Interviewer: The surface this minibinder covers on high-potential iron-sulfur protein is mostly loops, with charged and polar side chains around a few hydrophobic ones.

The target is: MPTRRTFLLQTLPAASLAMVLARVVRAEDPLLAESDPDAIKLSYVADASKVDKARHPSYAAGQRCDTCELYNPPANSATGACSLIKGKQVAGAGWCDQYVP

The 93-residue starting binder is: SLLRRYYLMFKSALERFKRGPSSRNYRRVMEIVEAMGRDVGREIAKSIDAAKNHRALLKVFEEVERNGLSKDAKRRIIIIGESFAEDLAAILQ

Folding the sequences together gives this model.
């Protein structure tokens, strides 16, 4: 009887497995490239120390993705999610012109 | 649902603001977003992205009330607002 109960749990694999695998992919999201259209729109750089202050006069030291309200990393991660960017991670040391303290 | 009604109100107000970012159209967007926090904050919190974009909009409004509706503030409201609308649509799916 246990093998038949196990078989029933396994006979739903096609749809369930596909859906589970698709959902896990987001945890391995690629890093946002500075050449990405989403990055260009936000003036994103992966290293805040490289911000062009002449083009971004509101930039101040300490403004980084990892101090931004929109940033959602695992604890002490060098990369994490940003609520403005779907499907890609951003560098915690990075910056964009939508910084929110 | 109440969230769906607010979503439709927000989209309409944001679209008017995008076409004419006047103080009147700004105030309508601000009032709807603030009301959403009070009335459907728990529904918004079902999405981490929605909650963060909502809080970011509230912070932009605080800056606007203090410093005025600058060109930069208009751009921030539109970018964050469009992302917030996408988040709400995803919750409502």
């Amino acid at each position: 009887m246990p093998t038949r109960r196990t078989f029933l749990l396994q006979t739903l694999p096609a749809a369930s497995l596909a859906m589970v695998l698709a959902r896990v992919v987001r945890a391995e999201d690629p890093l946002l490239a500075e050449s990405d259209p989403d990055a260009i729109k936000l003036s994103y750089v992966a290293d805040a120390s490289k911000v062009d202050k002449a083009r971004h006069p509101s930039y101040a030291a300490g403004q980084r993705c990892d101090t931004c309200e929109l940033y959602n990393p695992p604890a002490n991660s060098a990369t994490g999610a940003c609520s403005l960017i779907k499907g890609k991670q951003v560098a915690g040391a990075g910056w964009c012109d939508q910084y929110v303290p | 649902s109440l969230l769906r009604r607010y979503y439709l109100m927000f989209k309409s107000a944001l679209e008017r603001f995008k076409r004419g970012p006047s103080s009147r159209n700004y105030r309508r967007v601000m009032e709807i977003v603030e009301a959403m926090g009070r009335d459907v904050g728990r529904e918004i919190a079902k999405s981490i992205d929605a909650a963060k974009n909502h809080r970011a909009l509230l912070k932009v409004f605080e800056e606007v009330e203090r410093n005025g509706l600058s060109k930069d503030a208009k751009r921030r409201i539109i970018i964050i607002g469009e992302s917030f609308a996408e988040d709400l649509a995803a919750i409502l799916q």

How are the candidates compared?

Designer: Each is set against the parent, the best design so far. All structures, and all verdicts on whether a mutation helps binding, are computed rather than measured.

Interviewer: In binder helix 4, Ile79 rests against target Lys41, Leu42 and Gln98. What does isoleucine 79 to leucine do?

Designer: It is computed to be unfavorable. Only the Gln98 contact remains. Leucine branches farther from the backbone, a shape that may suit this spot less well.

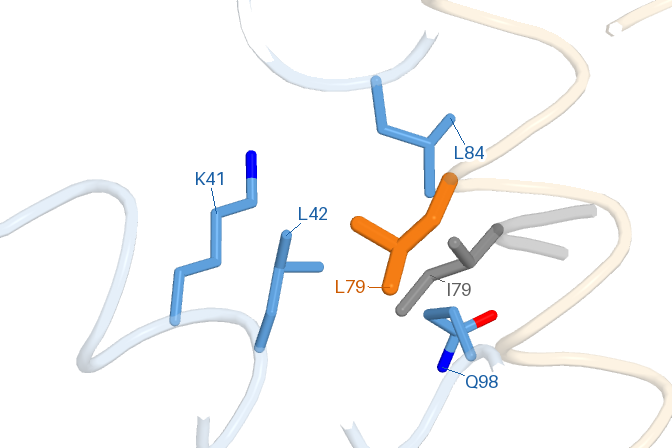
Isoleucine 79 (gray) to leucine (orange), with target Lys41, Leu42, Leu84 and Gln98 in blue. In every panel, a dashed line is a polar contact in that particular model; the text counts only contacts that most of the models share.

Interviewer: Arg28, in binder helix 2, has no lasting target contact. What about arginine 28 to glutamate?

Designer: That is computed to be favorable, and this candidate becomes the parent. Glu28 makes no steady contact either. Binder Ser83 gains a hydrogen bond to target Lys86, but no direct contact explains the improvement.

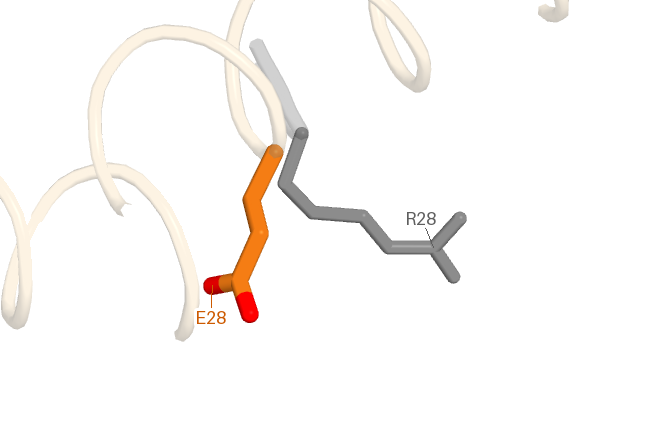
Arginine 28 to glutamate, with no target residue nearby.

Interviewer: Binder Ala56, in helix 3, touches target Val100. How does alanine 56 to methionine fare?

Designer: It is computed to be strongly unfavorable. Methionine also reaches target Glu69 and Leu70, but binder Asp49 and Lys59 lose salt bridges. Its length probably shifts the helix against the target.

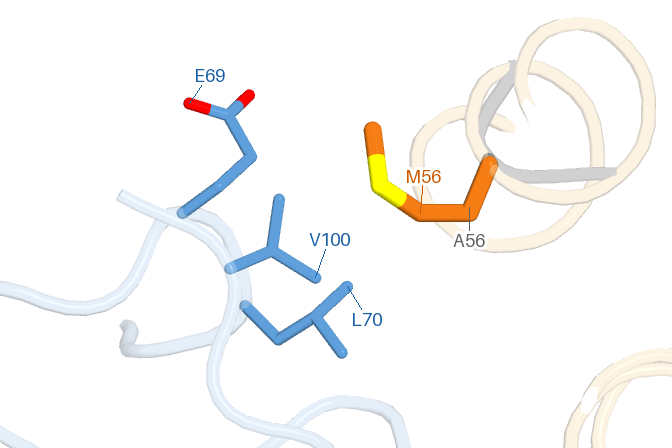
Alanine 56 to methionine near target Glu69, Leu70 and Val100, with the parent overlaid on the new pose.

Interviewer: And alanine 56 to valine, at that same Val100 contact?

Designer: The computed effect is neutral, so alanine stays. Valine adds target Glu69 and Leu70, while some neighboring polar contacts disappear. With this shorter side chain, gains and losses may cancel.

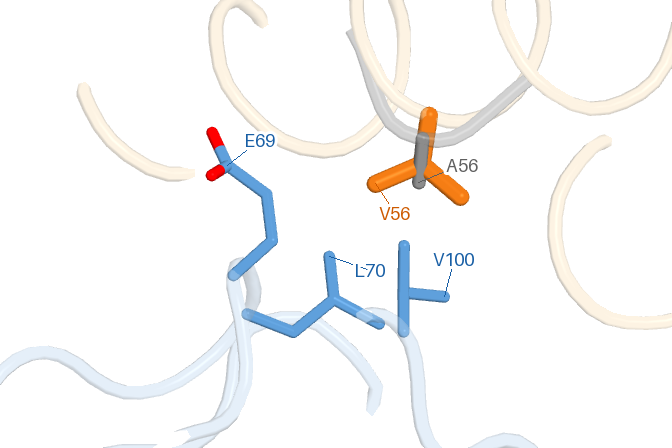
Alanine 56 to valine, beside target Glu69, Leu70 and Val100.

Interviewer: Back against target Lys41, Leu42 and Gln98, what about isoleucine 79 to glutamine?

Designer: This candidate is computed to be highly unfavorable, and it cannot be placed reliably on the target. A polar amide is probably a poor substitute for hydrophobic packing.

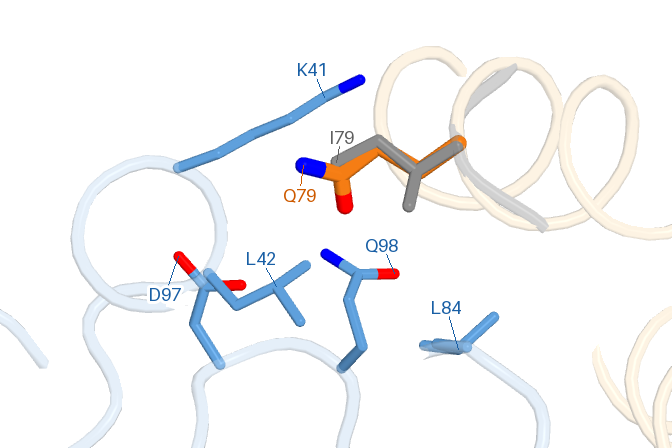
Isoleucine 79 to glutamine, overlaid on the parent's pose near target Lys41, Leu42 and Gln98.

Interviewer: Asn53, in binder helix 3, hydrogen-bonds to the backbone and side chain of target Ser83. What follows from asparagine 53 to aspartate?

Designer: The mutation is computed to be unfavorable. Only the side-chain bond survives, plausibly because aspartate has no donor to offer a backbone carbonyl.

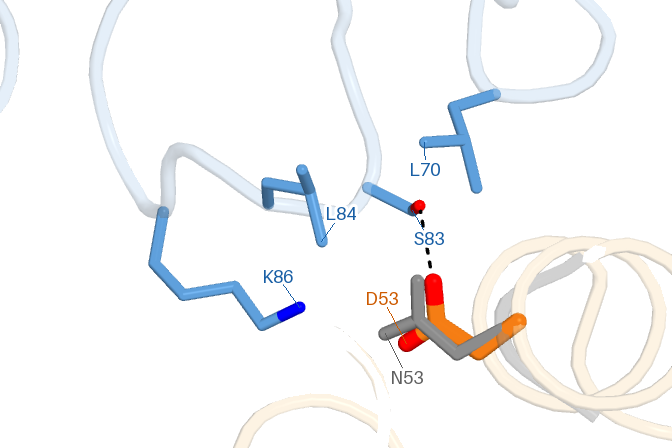
Asparagine 53 to aspartate, near target Ser83, Leu84 and Lys86.

Interviewer: On the same helix, Arg55 forms a salt bridge with target Glu69. And arginine 55 to proline?

Designer: It is computed to be unfavorable. That bridge disappears, as does the one from binder Lys59. Proline removes the charge and probably distorts the helix too.

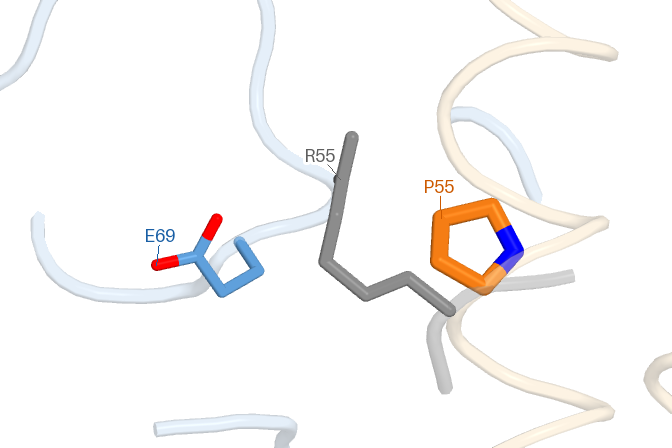
Arginine 55 to proline, beside target Glu69.

Interviewer: Gly20 lies in a binder loop, without steady target contact. What does glycine 20 to aspartate do?

Designer: Predicted binding is essentially unchanged. Aspartate finds no partner on the target either, and glycine stays.

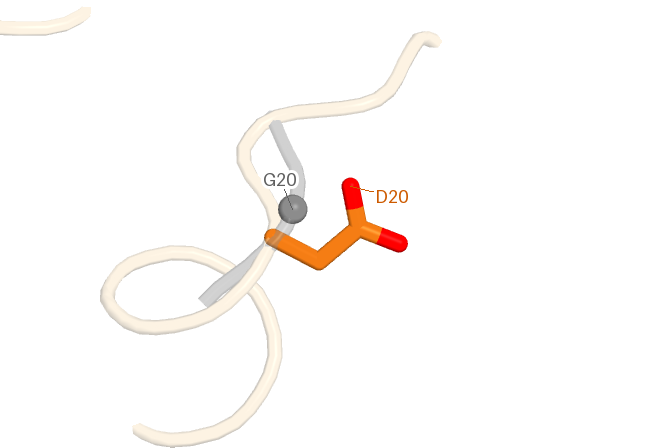
Glycine 20 to aspartate, with no target residue in range.

Interviewer: Lys52, in binder helix 3, hydrogen-bonds to the backbone of target Glu69 and Tyr71 and lies against Leu70 and Asn72. What about lysine 52 to tryptophan?

Designer: That is computed to be very unfavorable, leaving no trustworthy bound arrangement. A bulky ring probably cannot reach those backbone groups as a flexible amine does.

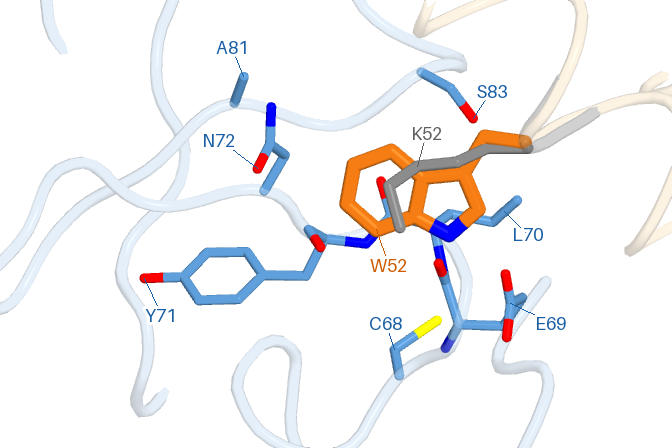
Lysine 52 to tryptophan, overlaid on the parent's pose near target Glu69, Leu70, Tyr71 and Asn72.

Interviewer: And lysine 52 to phenylalanine, against the same target loop?

Designer: It too is computed to be strongly unfavorable. The ring touches target Leu70 and Asn72 but cannot make the hydrogen bonds, suggesting that packing alone is insufficient.

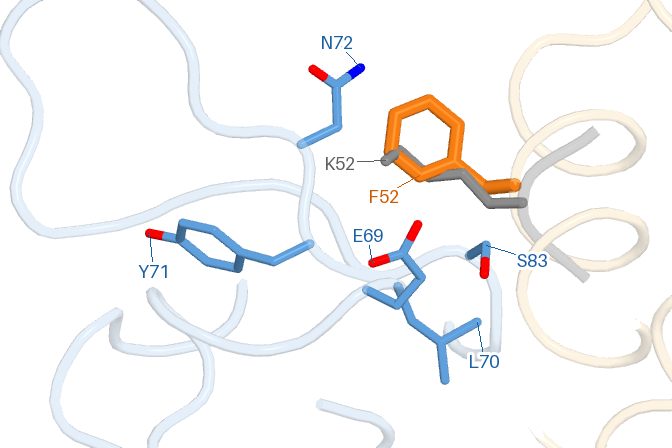
Lysine 52 to phenylalanine, beside target Glu69, Leu70, Tyr71 and Asn72.

Interviewer: Where binder Asn53 bonds to target Ser83, how does asparagine 53 to tyrosine fare?

Designer: The computed effect is severely unfavorable, and the binder's placement becomes uncertain. The rigid ring may simply lack room.

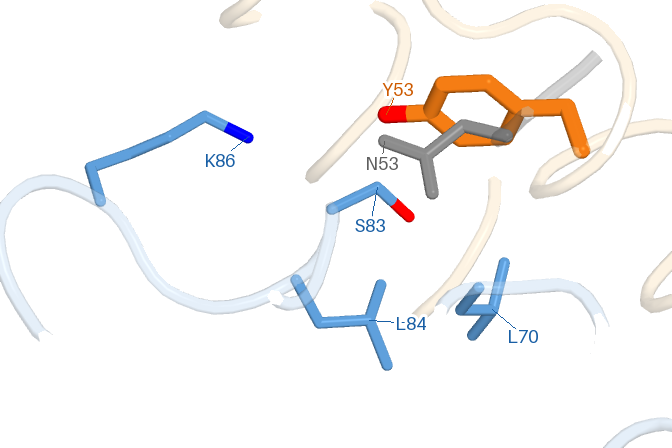
Asparagine 53 to tyrosine, overlaid on the parent's pose near target Leu70, Ser83 and Leu84.

Interviewer: Arg76, in binder helix 4, leans on target Gln98 and hydrogen-bonds to its backbone and that of Tyr99. What about arginine 76 to lysine?

Designer: It is computed to be favorable, so Lys76 joins Glu28 in the parent. Lysine keeps the Gln98 packing and Tyr99 bond. In helix 3, Ala56 and Lys59 gain contacts while Lys52 and Asn53 lose some. The slimmer tip may let the binder settle better, though the contacts are inconclusive.

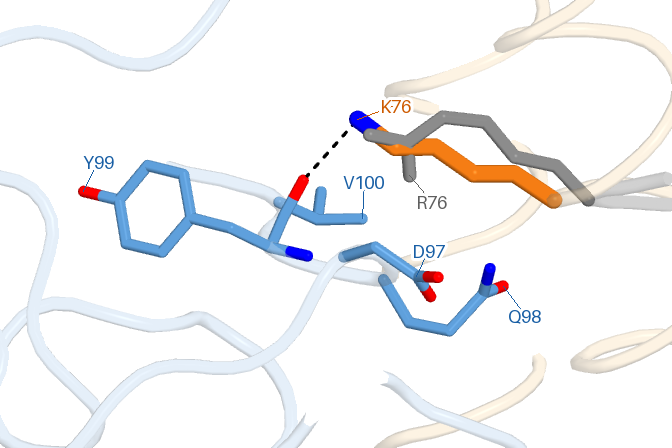
Arginine 76 to lysine, near target Asp97, Gln98, Tyr99 and Val100.

Interviewer: Binder Lys59, in helix 3, pairs with target Glu69, touches Val100 and bonds to the backbone of Pro101. And lysine 59 to asparagine?

Designer: This mutation is computed to be highly unfavorable, with no dependable model of the complex. Short, uncharged asparagine probably cannot span those partners.

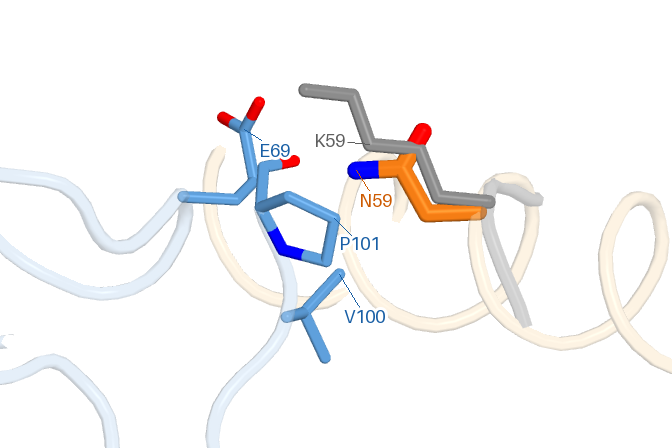
Lysine 59 to asparagine, overlaid on the parent's pose near target Glu69, Val100 and Pro101.

Interviewer: Glu82, in binder helix 4, only grazes target Lys41. What does glutamate 82 to arginine do?

Designer: It is computed to be neutral and is not kept. Arginine makes no lasting contact, so charge seems to matter little here.

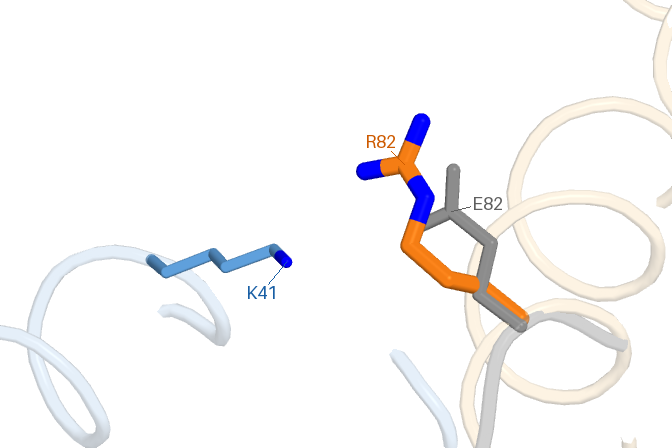
Glutamate 82 to arginine, near target Lys41.

Interviewer: In this parent, Asn53 bonds only to the side chain of target Ser83. What about asparagine 53 to lysine?

Designer: The prediction is about level, so asparagine remains. Lysine lies against that serine and bonds to its backbone, suggesting that a flexible donor is acceptable.

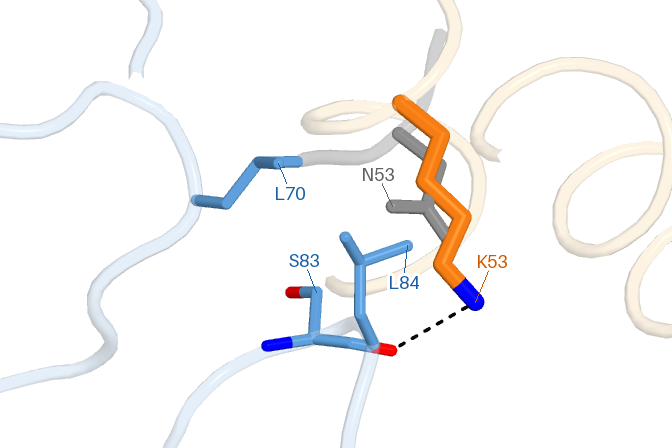
Asparagine 53 to lysine, beside target Leu70, Ser83 and Leu84.

Interviewer: Arg75, in binder helix 4, bonds to the backbone of target Lys41 and forms a salt bridge with Asp97. And arginine 75 to lysine?

Designer: Computed binding hardly moves, and arginine stays. Lysine preserves both interactions, so either positive group appears to serve.

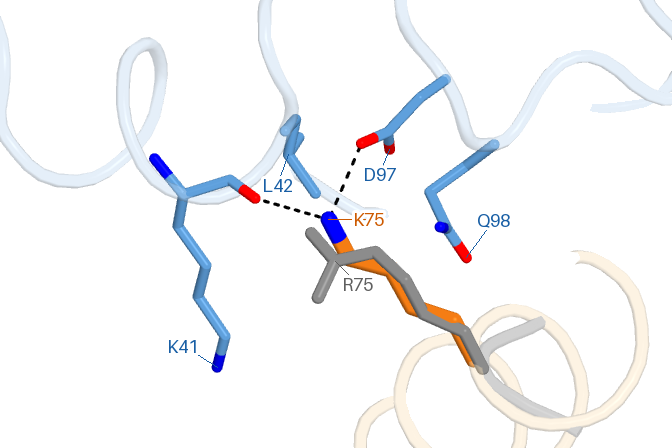
Arginine 75 to lysine, near target Lys41 and Asp97.

Interviewer: Ile80, on the same helix, lightly brushes target Leu70, Leu84, Gln98 and Val100. How does isoleucine 80 to threonine fare?

Designer: It is computed to be strongly unfavorable. Threonine brushes only Leu84 and Gln98. Such faint contacts hardly explain the drop, but isoleucine may fill a hydrophobic space or support the binder's fold.

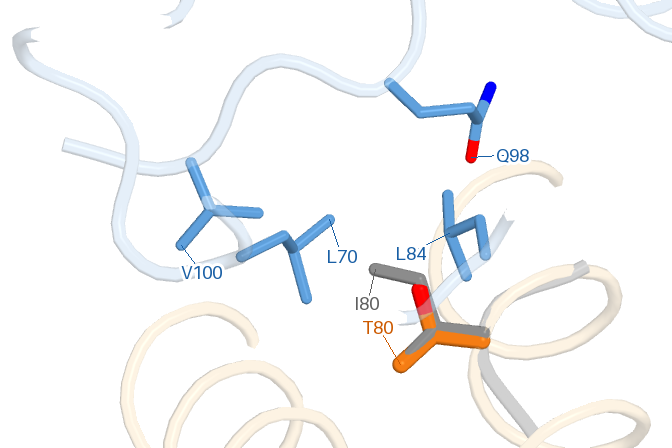
Isoleucine 80 to threonine, among target Leu70, Leu84, Gln98 and Val100.

Interviewer: Binder Ile79 still meets target Lys41, Leu42 and Gln98. What about isoleucine 79 to valine?

Designer: That is computed to be neutral, and isoleucine stays. Like leucine, valine retains only Gln98, so those lost contacts alone cannot explain leucine's penalty. Branching next to the backbone, shared by valine and isoleucine, may matter more.

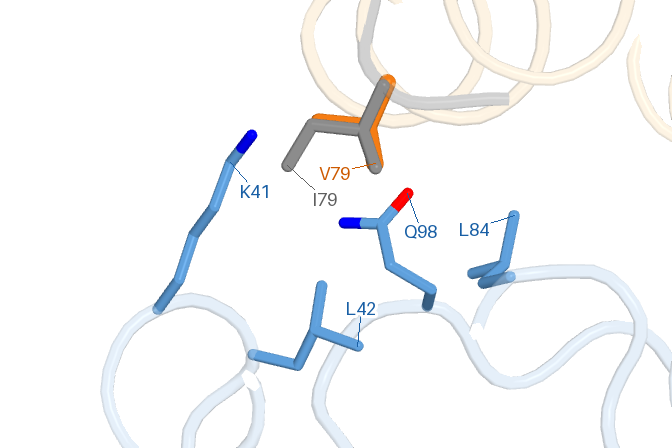
Isoleucine 79 to valine, near target Lys41, Leu42, Leu84 and Gln98.

Interviewer: Which candidate is best overall?

Designer: The one combining arginine 28 to glutamate with arginine 76 to lysine. It is computed to be far more favorable than the start, with a confidently predicted interface.

Its sequence is: SLLRRYYLMFKSALERFKRGPSSRNYREVMEIVEAMGRDVGREIAKSIDAAKNHRALLKVFEEVERNGLSKDAKRKIIIIGESFAEDLAAILQ

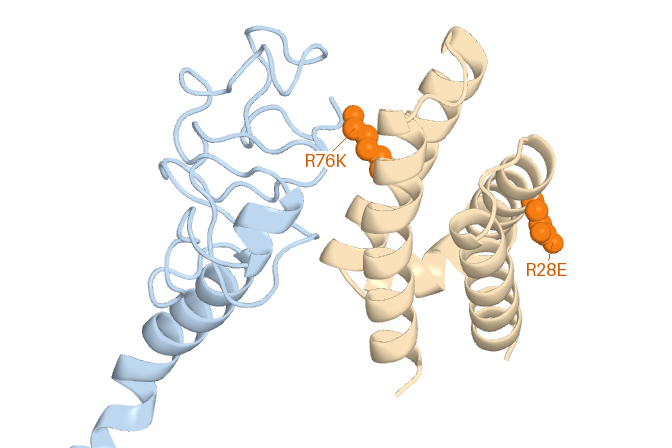
The final complex, with the target pale blue, the binder pale orange, and binder Glu28 and Lys76 as orange spheres.

Interviewer: What does this target want from a binder?

Designer: The predictions favor long, positive side chains that reach its acidic groups and exposed backbone. On helix 3, Lys52, Arg55 and Lys59 gather around target Glu69. On helix 4, arginine or lysine at 75 pairs with target Asp97, and lysine is preferred at 76, by target Gln98 and Tyr99.

They also favor a small residue at binder position 56, isoleucine or valine at 79, isoleucine at 80, and a nonaromatic donor such as asparagine or lysine at 53. Away from the interface, glutamate is preferred at 28 for unclear reasons.

They argue against aromatic rings at 52 or 53, aspartate at 53, proline at 55, methionine at 56, asparagine at 59, leucine at 79, and polar replacements at 79 or 80.